The target was a bacterial AMMECR1 domain-containing protein, possibly one domain of a longer chain. Its site combined helix residues (Phe18, Tyr19, Asp21, Met73, Leu76, Ala77, Leu80, Arg81 and Pro90) with two loop stretches, Gly22 to Ile24 and Val86 to His89.

Target sequence: MSAGHPTVQIARETLERFYNDGVIHVPDIALPPDLPARAGAFVSLHKRDTDELRGCVGTVEPTQATLAEEIAMNALAAALRDPRFVPVHPSELPNLRIKVDVLSPPERVASLDDLDPRRYGVIVQQGLLRGLLLPDLPGVDDVETQVAIAMQKAGIRPGTPVDLYRFEVLRFSE

The binder was a nanobody (VHH), and all substitutions were made in it.

Starting sequence: DVQLQESGGGLVQAGGSLRLSCAASGSTAGFFAWGWWRQAPGKEREFVARILGGEIPQLADSVKGRFTISIDSAENTLALQMNRLKPEDTAVYYCFAAAPREYWGQGTQVTVSS

The predicted pose of the binder on its target:
């Protein structure tokens, strides 16, 4: 099987090493230089046959020393500690497709005109309340809807003034 | 930040049983795995058994059918029931958790005499 992008390869090999050998080992795989040294990342697992979501865990901002470590830890969490799902059984792992989203640093925007629900994810913030929505989601076709959903996820009442941030996602899939 | 404390080791005759326990300080909700490794004198530490994501037991081939592993979530304890013990099971048994850092207990000696 040909290797996928280095990001998904890191996620796959981290999971395989952990499930097979019981060790957390981040593979020594070089990431392309156009990716940031540190970033938030989401790892998602889908069943190959149905494309059904099996787990997804991510970080908005980096929590690890390197992007490779960020991807590796989120891969393990997606498989083992996504509360919506039971842990991935070792027998399932070959039948899962891995996707990795690498997030750009969020940047503050002044108005909704700087948003685009297909291109940009959004973060809304009011004090300690913070909500995020990734770009290019089914059923999210306009900026107002994107922002409203992010606010709802944060527990921010409609109409409340919020700080707006945008970010891009680089998506890689097996 | 997580502390693991083993108990239940000791001396037992071949064919006998022991139950090891491992108490964890703090929450175990984030554990990727919680389990046991062992190290015999002059050998490398080897995997014995673990529970993945708090639910899925895995056992090394050498102990399948003889050992069972379980979690008591209310007590924050992990148990290893060891039956039909053999002299080759003699080792220091270490409680281990991946969360995501690896945490190790101090070890408890299990000695199986013929």
């Amino acid at each position: 099987m040909s290797a996928g992008h280095p990001t998904v390869q890191i996620a796959r090999e981290t999971l395989e090493r952990f499930y097979n050998d019981g060790v957390i080992h981040v593979p020594d795989i070089a990431l392309p230089p156009d990716l940031p040294a540190r970033a938030g990342a989401f790892v998602s697992l889908h069943k190959r046959d149905t494309d059904e979501l099996r787990g997804c865990v991510g970080t908005v901002e980096p929590t690890q020393a390197t992007l490779a470590e960020e991807i590796a830890m989120n891969a393990l969490a997606a498989a083992l500690r996504d509360p919506r799902f039971v842990p991935v059984h070792p027998s399932e792992l070959p039948n899962l497709r891995i996707k990795v989203d690498v997030l750009s640093p969020p940047e503050r925007v002044a108005s909704l005109d700087d948003l685009d629900p297909r291109r940009y994810g959004v973060i809304v913030q009011q004090g300690l309340l913070r909500g995020l929505l990734l770009p290019d989601l089914p059923g999210v076709d306009d900026v107002e809807t994107q922002v409203a959903i992010a606010m709802q996820k944060a527990g921010i009442r409609p109409g409340t003034p919020v700080d707006l941030y945008r970010f891009e996602v680089l998506r890689f899939s097996e | 930040d997580v502390q693991l404390q083993e108990s239940g080791g000791g001396l037992v005759q071949a064919g006998g049983s022991l139950r090891l326990s491992c108490a964890a300080s703090g929450s175990t909700a984030g554990f990727f795995a919680w389990g046991w490794w062992r190290q015999a004198p002059g050998k490398e530490r080897e995997f014995v058994a673990r529970i993945l994501g708090g639910e899925i037991p895995q056992l090394a081939d050498s102990v399948k059918g003889r050992f069972t592993i379980s979690i008591d979530s209310a007590e924050n304890t992990l148990a290893l029931q060891m039956n039909r013990l053999k002299p080759e099971d003699t080792a220091v048994y270490y409680c281990f958790a991946a969360a995501p850092r690896e945490y190790w207990g101090q070890g408890t000696q299990v000695t199986v005499s013929s």

Residues are numbered sequentially along each chain, not by an antibody scheme. All structures and binding outcomes here were computed, and none was measured. Each mutant was built from the best design so far and compared with it.

## Mutant 1: Arg50Ile

Arg50Ile, in CDR2, was predicted to diminish binding sharply. Arginine had hydrogen-bonded to the backbone of target Phe18 and Tyr19, which an isoleucine side chain cannot do, and the mutant could not be placed reliably. The starting design may have relied on those bonds, at least with its other residues as they were.

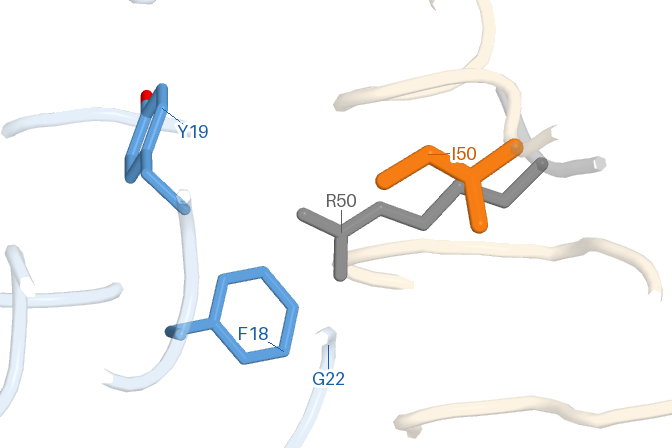
Arg50Ile beside target Phe18, Tyr19 and Gly22, with the old side chain gray, the new one orange and the target's residues blue. Only one of the repeated predictions is pictured each time, with dashes for its possible hydrogen bonds; the description keeps to bonds found in a majority of the models.

## Mutant 2: Arg50Gln and Glu55Pro

With Arg50Gln and Glu55Pro together, the nanobody was predicted to bind far worse. No dependable complex replaced the one in which Arg50 reached the target's backbone and Glu55 lay against target Pro87. Glutamine has less reach than arginine and proline restricts a loop, so either CDR2 substitution could have been responsible.

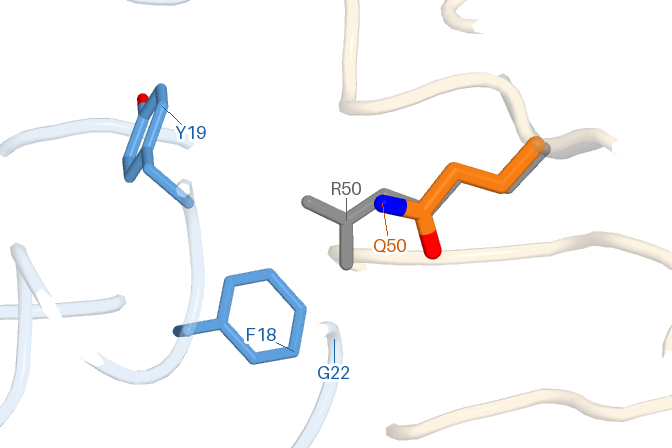
Arg50Gln, laid onto the earlier design's pose, near target Phe18, Tyr19 and Gly22.

## Mutant 3: Phe32Val

Phe32Val, in CDR1, was predicted to diminish binding greatly. The ring had nestled among target Phe18, Ile24, Leu76, Ala77, Leu80 and Arg81, whereas the mutant's position was uncertain. Valine is also hydrophobic, but was probably too small to fill this largely nonpolar patch.

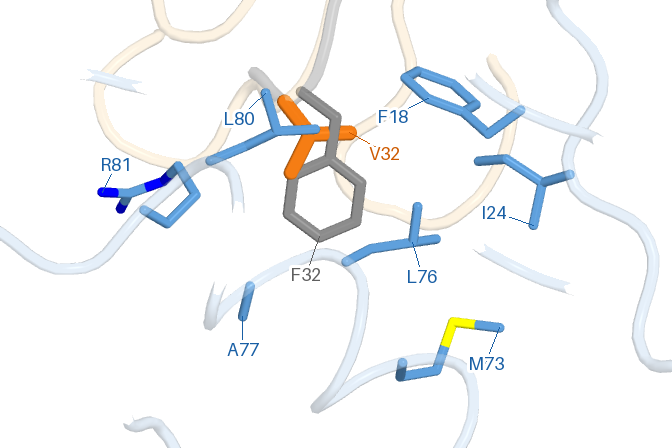
Phe32Val among target Phe18, Ile24, Met73, Leu76, Ala77, Leu80 and Arg81.

## Mutant 4: Gly53Leu

The Gly53Leu mutant was predicted to bind much worse. This CDR2 glycine had only grazed target Leu80, Arg81 and Pro87, and with leucine no convincing arrangement emerged. There may have been no room for a side chain, or the loop may have needed glycine's flexibility.

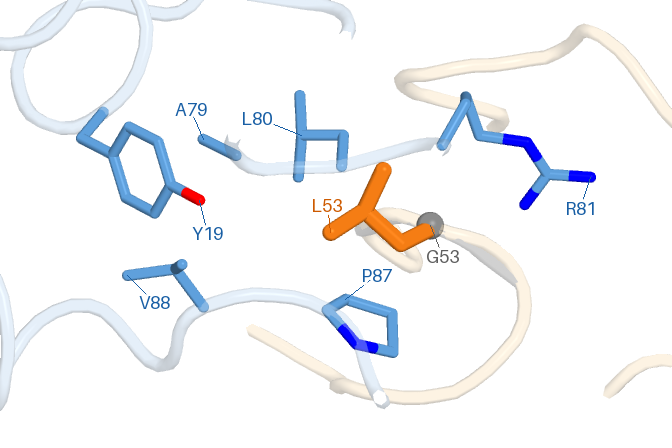
Gly53Leu, overlaid on the earlier design's pose, with target Tyr19, Ala79, Leu80, Arg81, Pro87 and Val88.

## Mutant 5: Phe31Tyr and Pro100Thr

Phe31Tyr in CDR1 and Pro100Thr in CDR3 were together predicted to boost binding, and both were carried forward. Position 31 lost its backbone hydrogen bond to target Arg81, and position 100 loosened its contact with target Met73. However, binder Phe32 now reached Met73, and binder Glu102 rested against target Ile24. The loops may have settled into a better fit, though neither substitution could be credited alone.

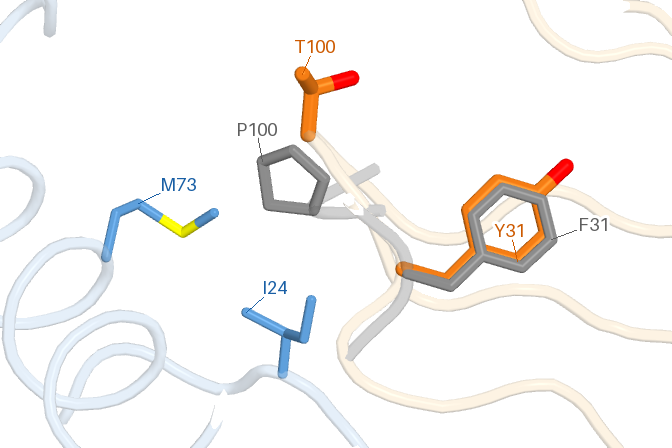
Pro100Thr and Phe31Tyr, shown with target Ile24 and Met73.

## Mutant 6: Ala33Gly

Adding Ala33Gly, in CDR1, gave a design predicted to bind better, and it became the best design so far. Alanine had pressed against target Phe18, which glycine only brushed, while binder Glu102 shifted its packing from target Ile24 to Val23. Removing the methyl group may have eased crowding beside Phe32, but the contacts did not clearly explain the gain.

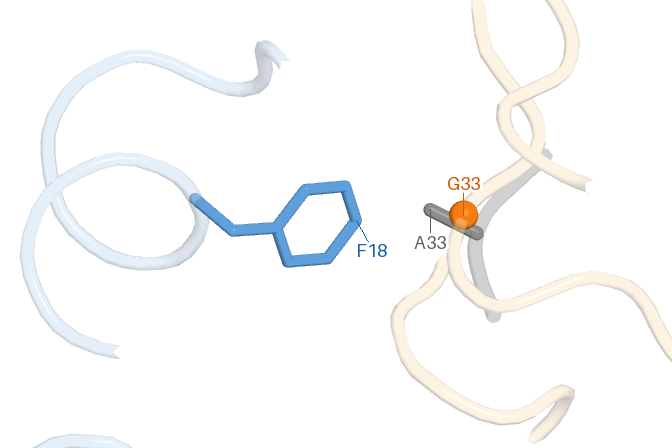
Ala33Gly next to target Phe18.

## Mutant 7: Arg101Leu

Arg101Leu, in CDR3, was predicted to diminish binding. Arginine had made only glancing contact with target Ile24, and leucine made no lasting contact. Binder Phe32 also lost target Met73, and binder Glu102 lost its packing on target Val23, suggesting that Arg101 helped position other residues.

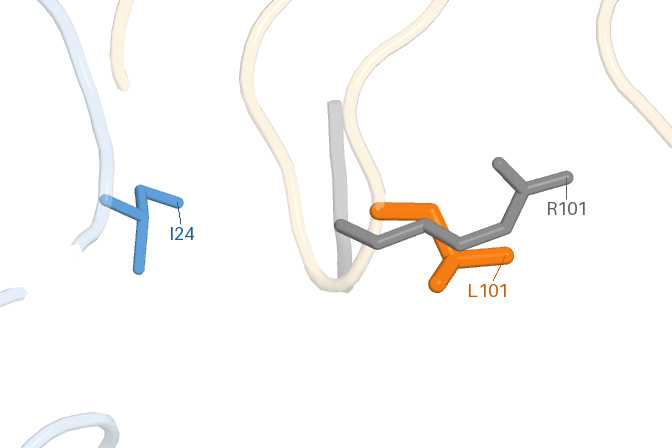
Arg101Leu near target Ile24.

## Mutant 8: Gln58Tyr

Gln58Tyr, in CDR2, left the nanobody predicted to bind far worse. Glutamine had skimmed target Tyr19 and Pro90, while tyrosine sat firmly against Pro90. Binder Trp37, Arg50 and Phe96 also gained packing on target Asp21, Tyr19 and Gly22, respectively. These additions did not account for the loss, and showed that more contact need not mean a better design.

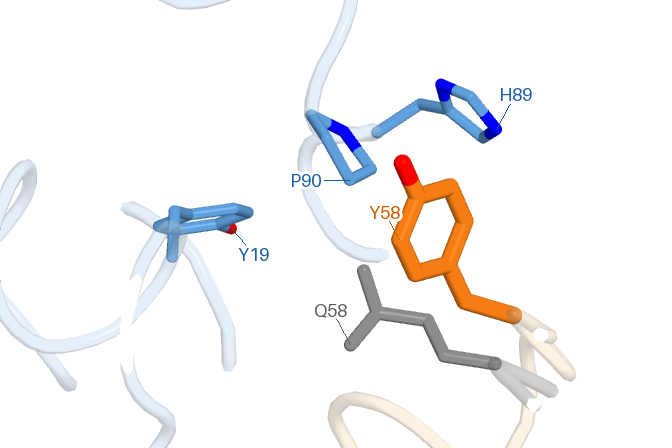
Gln58Tyr with target Tyr19, His89 and Pro90.

## Mutant 9: Gly54Tyr

A large drop in binding was predicted for Gly54Tyr. Neither residue at this CDR2 position touched the target consistently, so the contacts offered no explanation. Glycine permits backbone angles that tyrosine disfavors, and the loop may have depended on them.

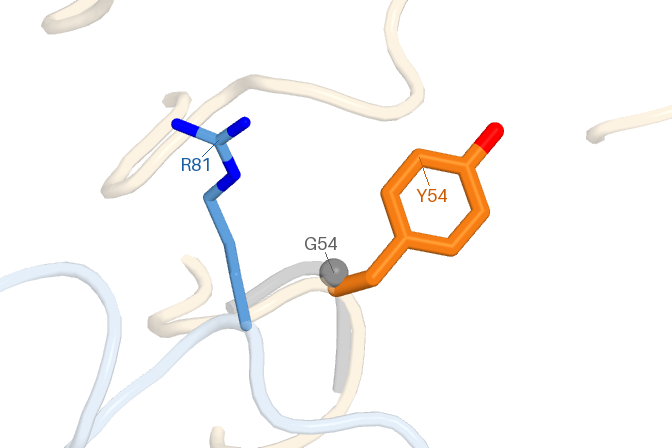
Gly54Tyr near target Arg81.

## Mutant 10: Glu55Asp

The Glu55Asp mutant was predicted to bind worse. Both side chains lay against target Pro87 and both carry a negative charge. Aspartate, one methylene shorter, may have offered less nonpolar surface to the proline ring, although no contact was lost outright.

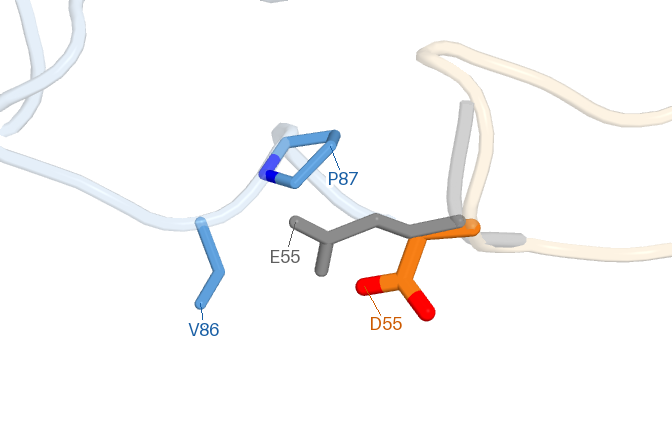
Glu55Asp beside target Val86 and Pro87.

## Mutant 11: Phe32Pro

Phe32Pro was predicted to diminish binding severely. By now the aromatic ring touched target Met73 as well as its original partners, and without it the complex could not be modelled with confidence. Proline probably left the patch uncovered and may also have distorted CDR1.

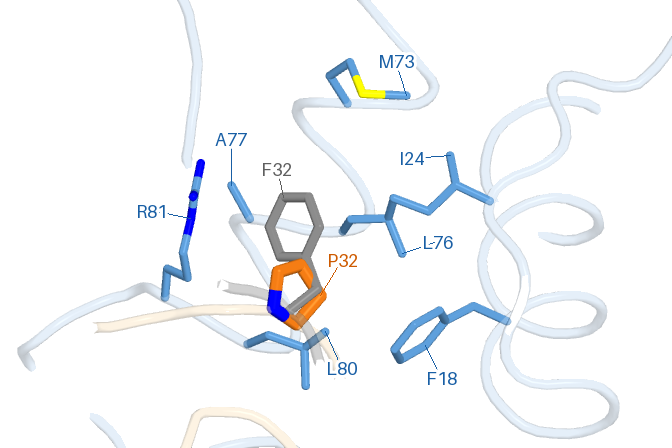
Phe32Pro facing target Phe18, Ile24, Met73, Leu76, Ala77, Leu80 and Arg81.

## Mutant 12: Phe32Thr

With Phe32Thr, the design was predicted to bind much worse. The ring's broad packing again gave way to an uncertain placement. Threonine is about the size of valine and more polar, so all three replacements pointed to a need for a large nonpolar side chain here.

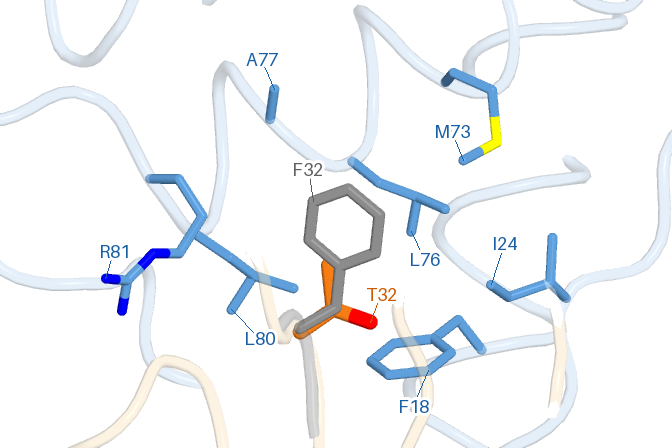
Phe32Thr, set onto the earlier design's pose, among target Phe18, Ile24, Met73, Leu76, Ala77, Leu80 and Arg81.

## Mutant 13: Arg50Lys

Arg50Lys was predicted to diminish binding. Lysine kept the hydrogen bond to the backbone of target Tyr19 but lost the one to Phe18, and it lay along target Tyr19, Asp21 and Gly22. Binder Trp37, in the framework, gained a hydrogen bond to Asp21's backbone and packing on target Asp21 and Val23. Keeping the positive charge thus did not preserve the fit, perhaps because lysine's tip is shaped differently.

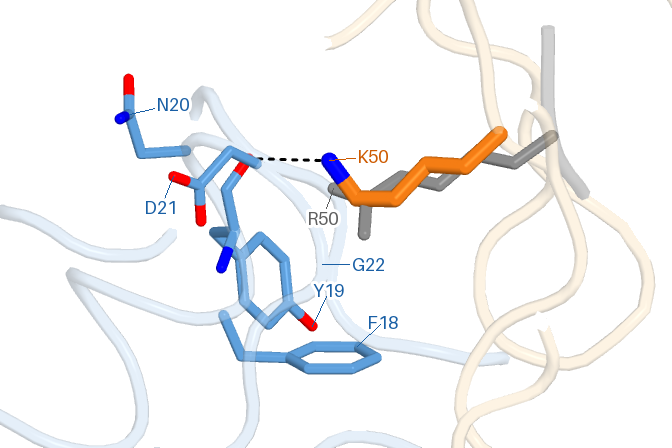
Arg50Lys alongside target Phe18, Tyr19, Asn20, Asp21 and Gly22.

## Mutant 14: Tyr31Ile and Phe96Ile

Combining Tyr31Ile with Phe96Ile, in CDR3, produced a mutant predicted to bind worse. Ile31 brushed target Arg81, where tyrosine had made no consistent contact, and position 96 lost its light touch on target Gly22. Binder Arg50 traded its backbone hydrogen bonds to target Phe18 and Tyr19 for one to Asp21, and binder Leu52 left target Pro90. The nanobody seemed to have shifted, but the effects of the two substitutions could not be separated.

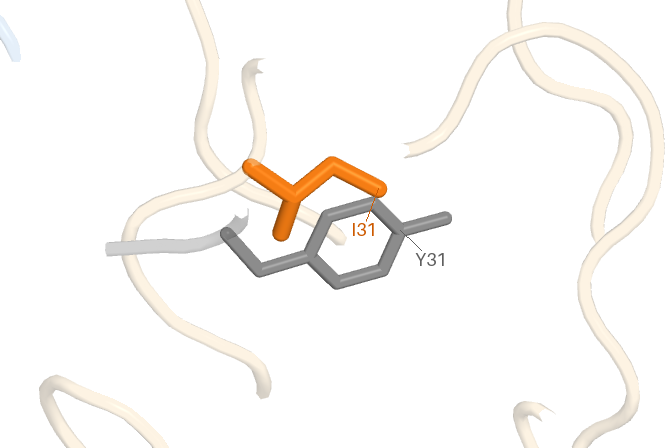
Tyr31Ile, with no target residue close enough to be drawn.

## Mutant 15: Glu102Trp

Glu102Trp, in CDR3, was predicted to diminish binding steeply. Glutamate had leaned on target Val23 and hydrogen-bonded to the backbone of target Ile24, while the mutant found no trustworthy pose. The bulky indole was probably a poor match for a spot so close to the target's backbone.

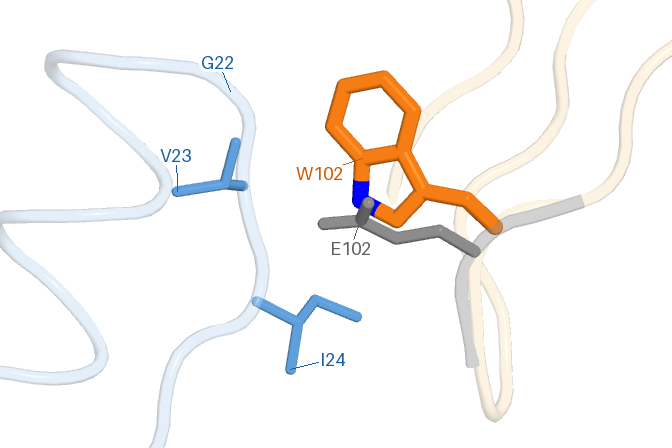
Glu102Trp against target Gly22, Val23 and Ile24.

## Mutant 16: Glu102Asn

The Glu102Asn mutant was predicted to bind better and became the best design so far. Asparagine kept the hydrogen bond to the backbone of target Ile24 and packed against that residue instead of Val23. Binder Trp37 and Phe96 gained packing on target Gly22, and binder Arg50 on target Phe18. A shorter, neutral side chain may have let the nanobody sit closer to this loop.

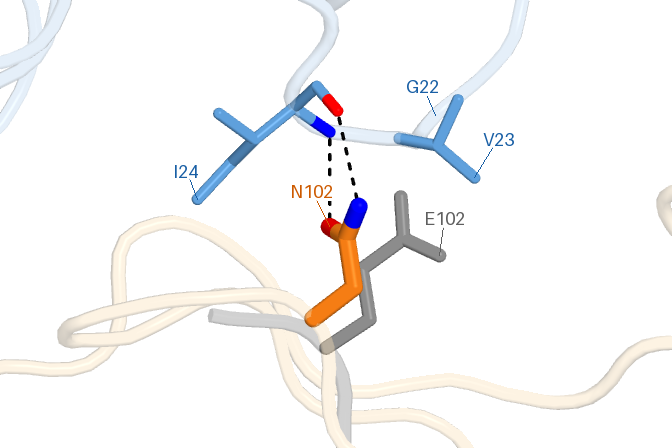
Glu102Asn with target Gly22, Val23 and Ile24.

## Mutant 17: Arg50Val

Arg50Val was predicted to leave binding about the same and was not carried forward. Valine rested on target Gly22, giving up arginine's hydrogen bonds to target Phe18 and Tyr19. Binder Trp37 left Gly22 but hydrogen-bonded to the backbone of target Asp21, binder Gln58 bonded to that of Tyr19, and binder Phe47 packed against Asp21. These contacts may have compensated. The contrast with Arg50Ile could reflect valine's smaller size or the substitutions adopted since.

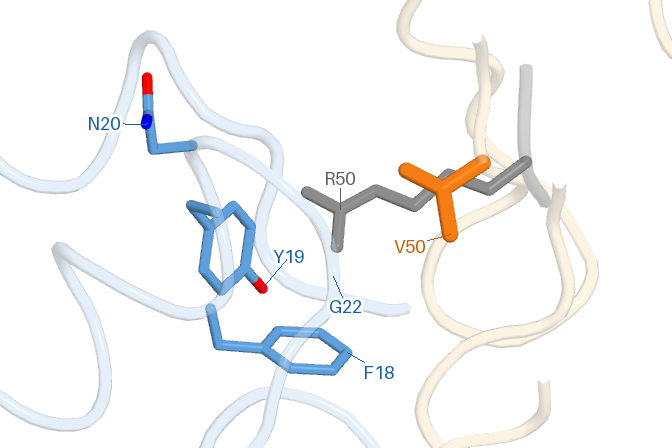
Arg50Val near target Phe18, Tyr19, Asn20 and Gly22.

## Mutant 18: Tyr31Ile

On its own, Tyr31Ile was predicted to diminish binding. Tyrosine's faint contact with target Arg81 disappeared, as did the packing of binder Arg50 on target Phe18. With so little direct contact at stake, the ring may have mattered mainly for the shape of CDR1.

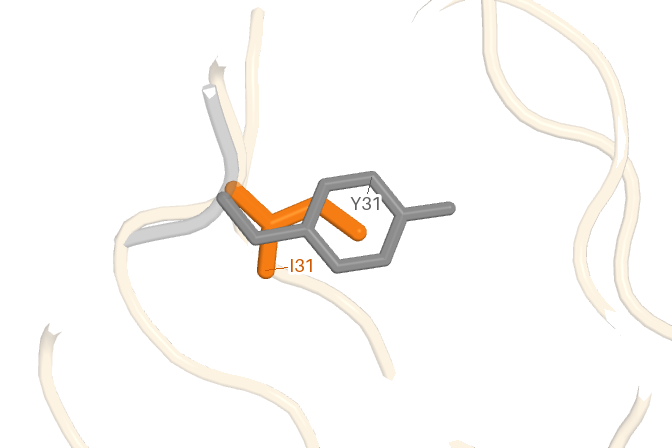
Tyr31Ile, without any target residue near enough to show.

## The resulting design

The overall best was mutant 16, carrying Phe31Tyr, Ala33Gly, Pro100Thr and Glu102Asn. It was predicted to bind far better than the starting design, with a confidently modelled interface.

Final sequence: DVQLQESGGGLVQAGGSLRLSCAASGSTAGYFGWGWWRQAPGKEREFVARILGGEIPQLADSVKGRFTISIDSAENTLALQMNRLKPEDTAVYYCFAAATRNYWGQGTQVTVSS

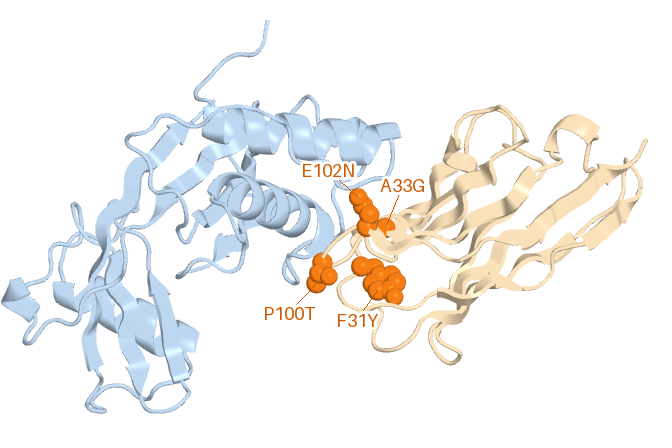
The whole final complex, with the target pale blue, the binder pale orange and side chains that differ from the start as orange spheres.

## What the target wants

The predictions favored a large nonpolar side chain at binder position 32, where phenylalanine covered target Phe18, Met73, Leu76, Ala77, Leu80 and Arg81. At binder position 102 they favored a compact polar residue, asparagine, bonding to the backbone of target Ile24. Binder Arg50 served well by bonding to the backbone of target Phe18 and Tyr19, although valine matched it in the final background, where neighbors supplied other backbone bonds.

Around these, binder Leu52, Glu55 and Ile56 covered the target's Pro87, His89 and Pro90 region, with glutamate preferred to aspartate at 55. Binder Trp37, Phe96 and Ala98 lined the target stretch from Asp21 to Ile24, and the backbone of binder Ala29 bonded to target Arg81.

In the binder, the predictions also favored glycine at 33, 53 and 54, tyrosine over isoleucine at 31, and arginine over leucine at 101, although these touched the target little or not at all. They disfavored small side chains at 32, isoleucine or lysine at 50, and added bulk at 53, 54, 58 or 102.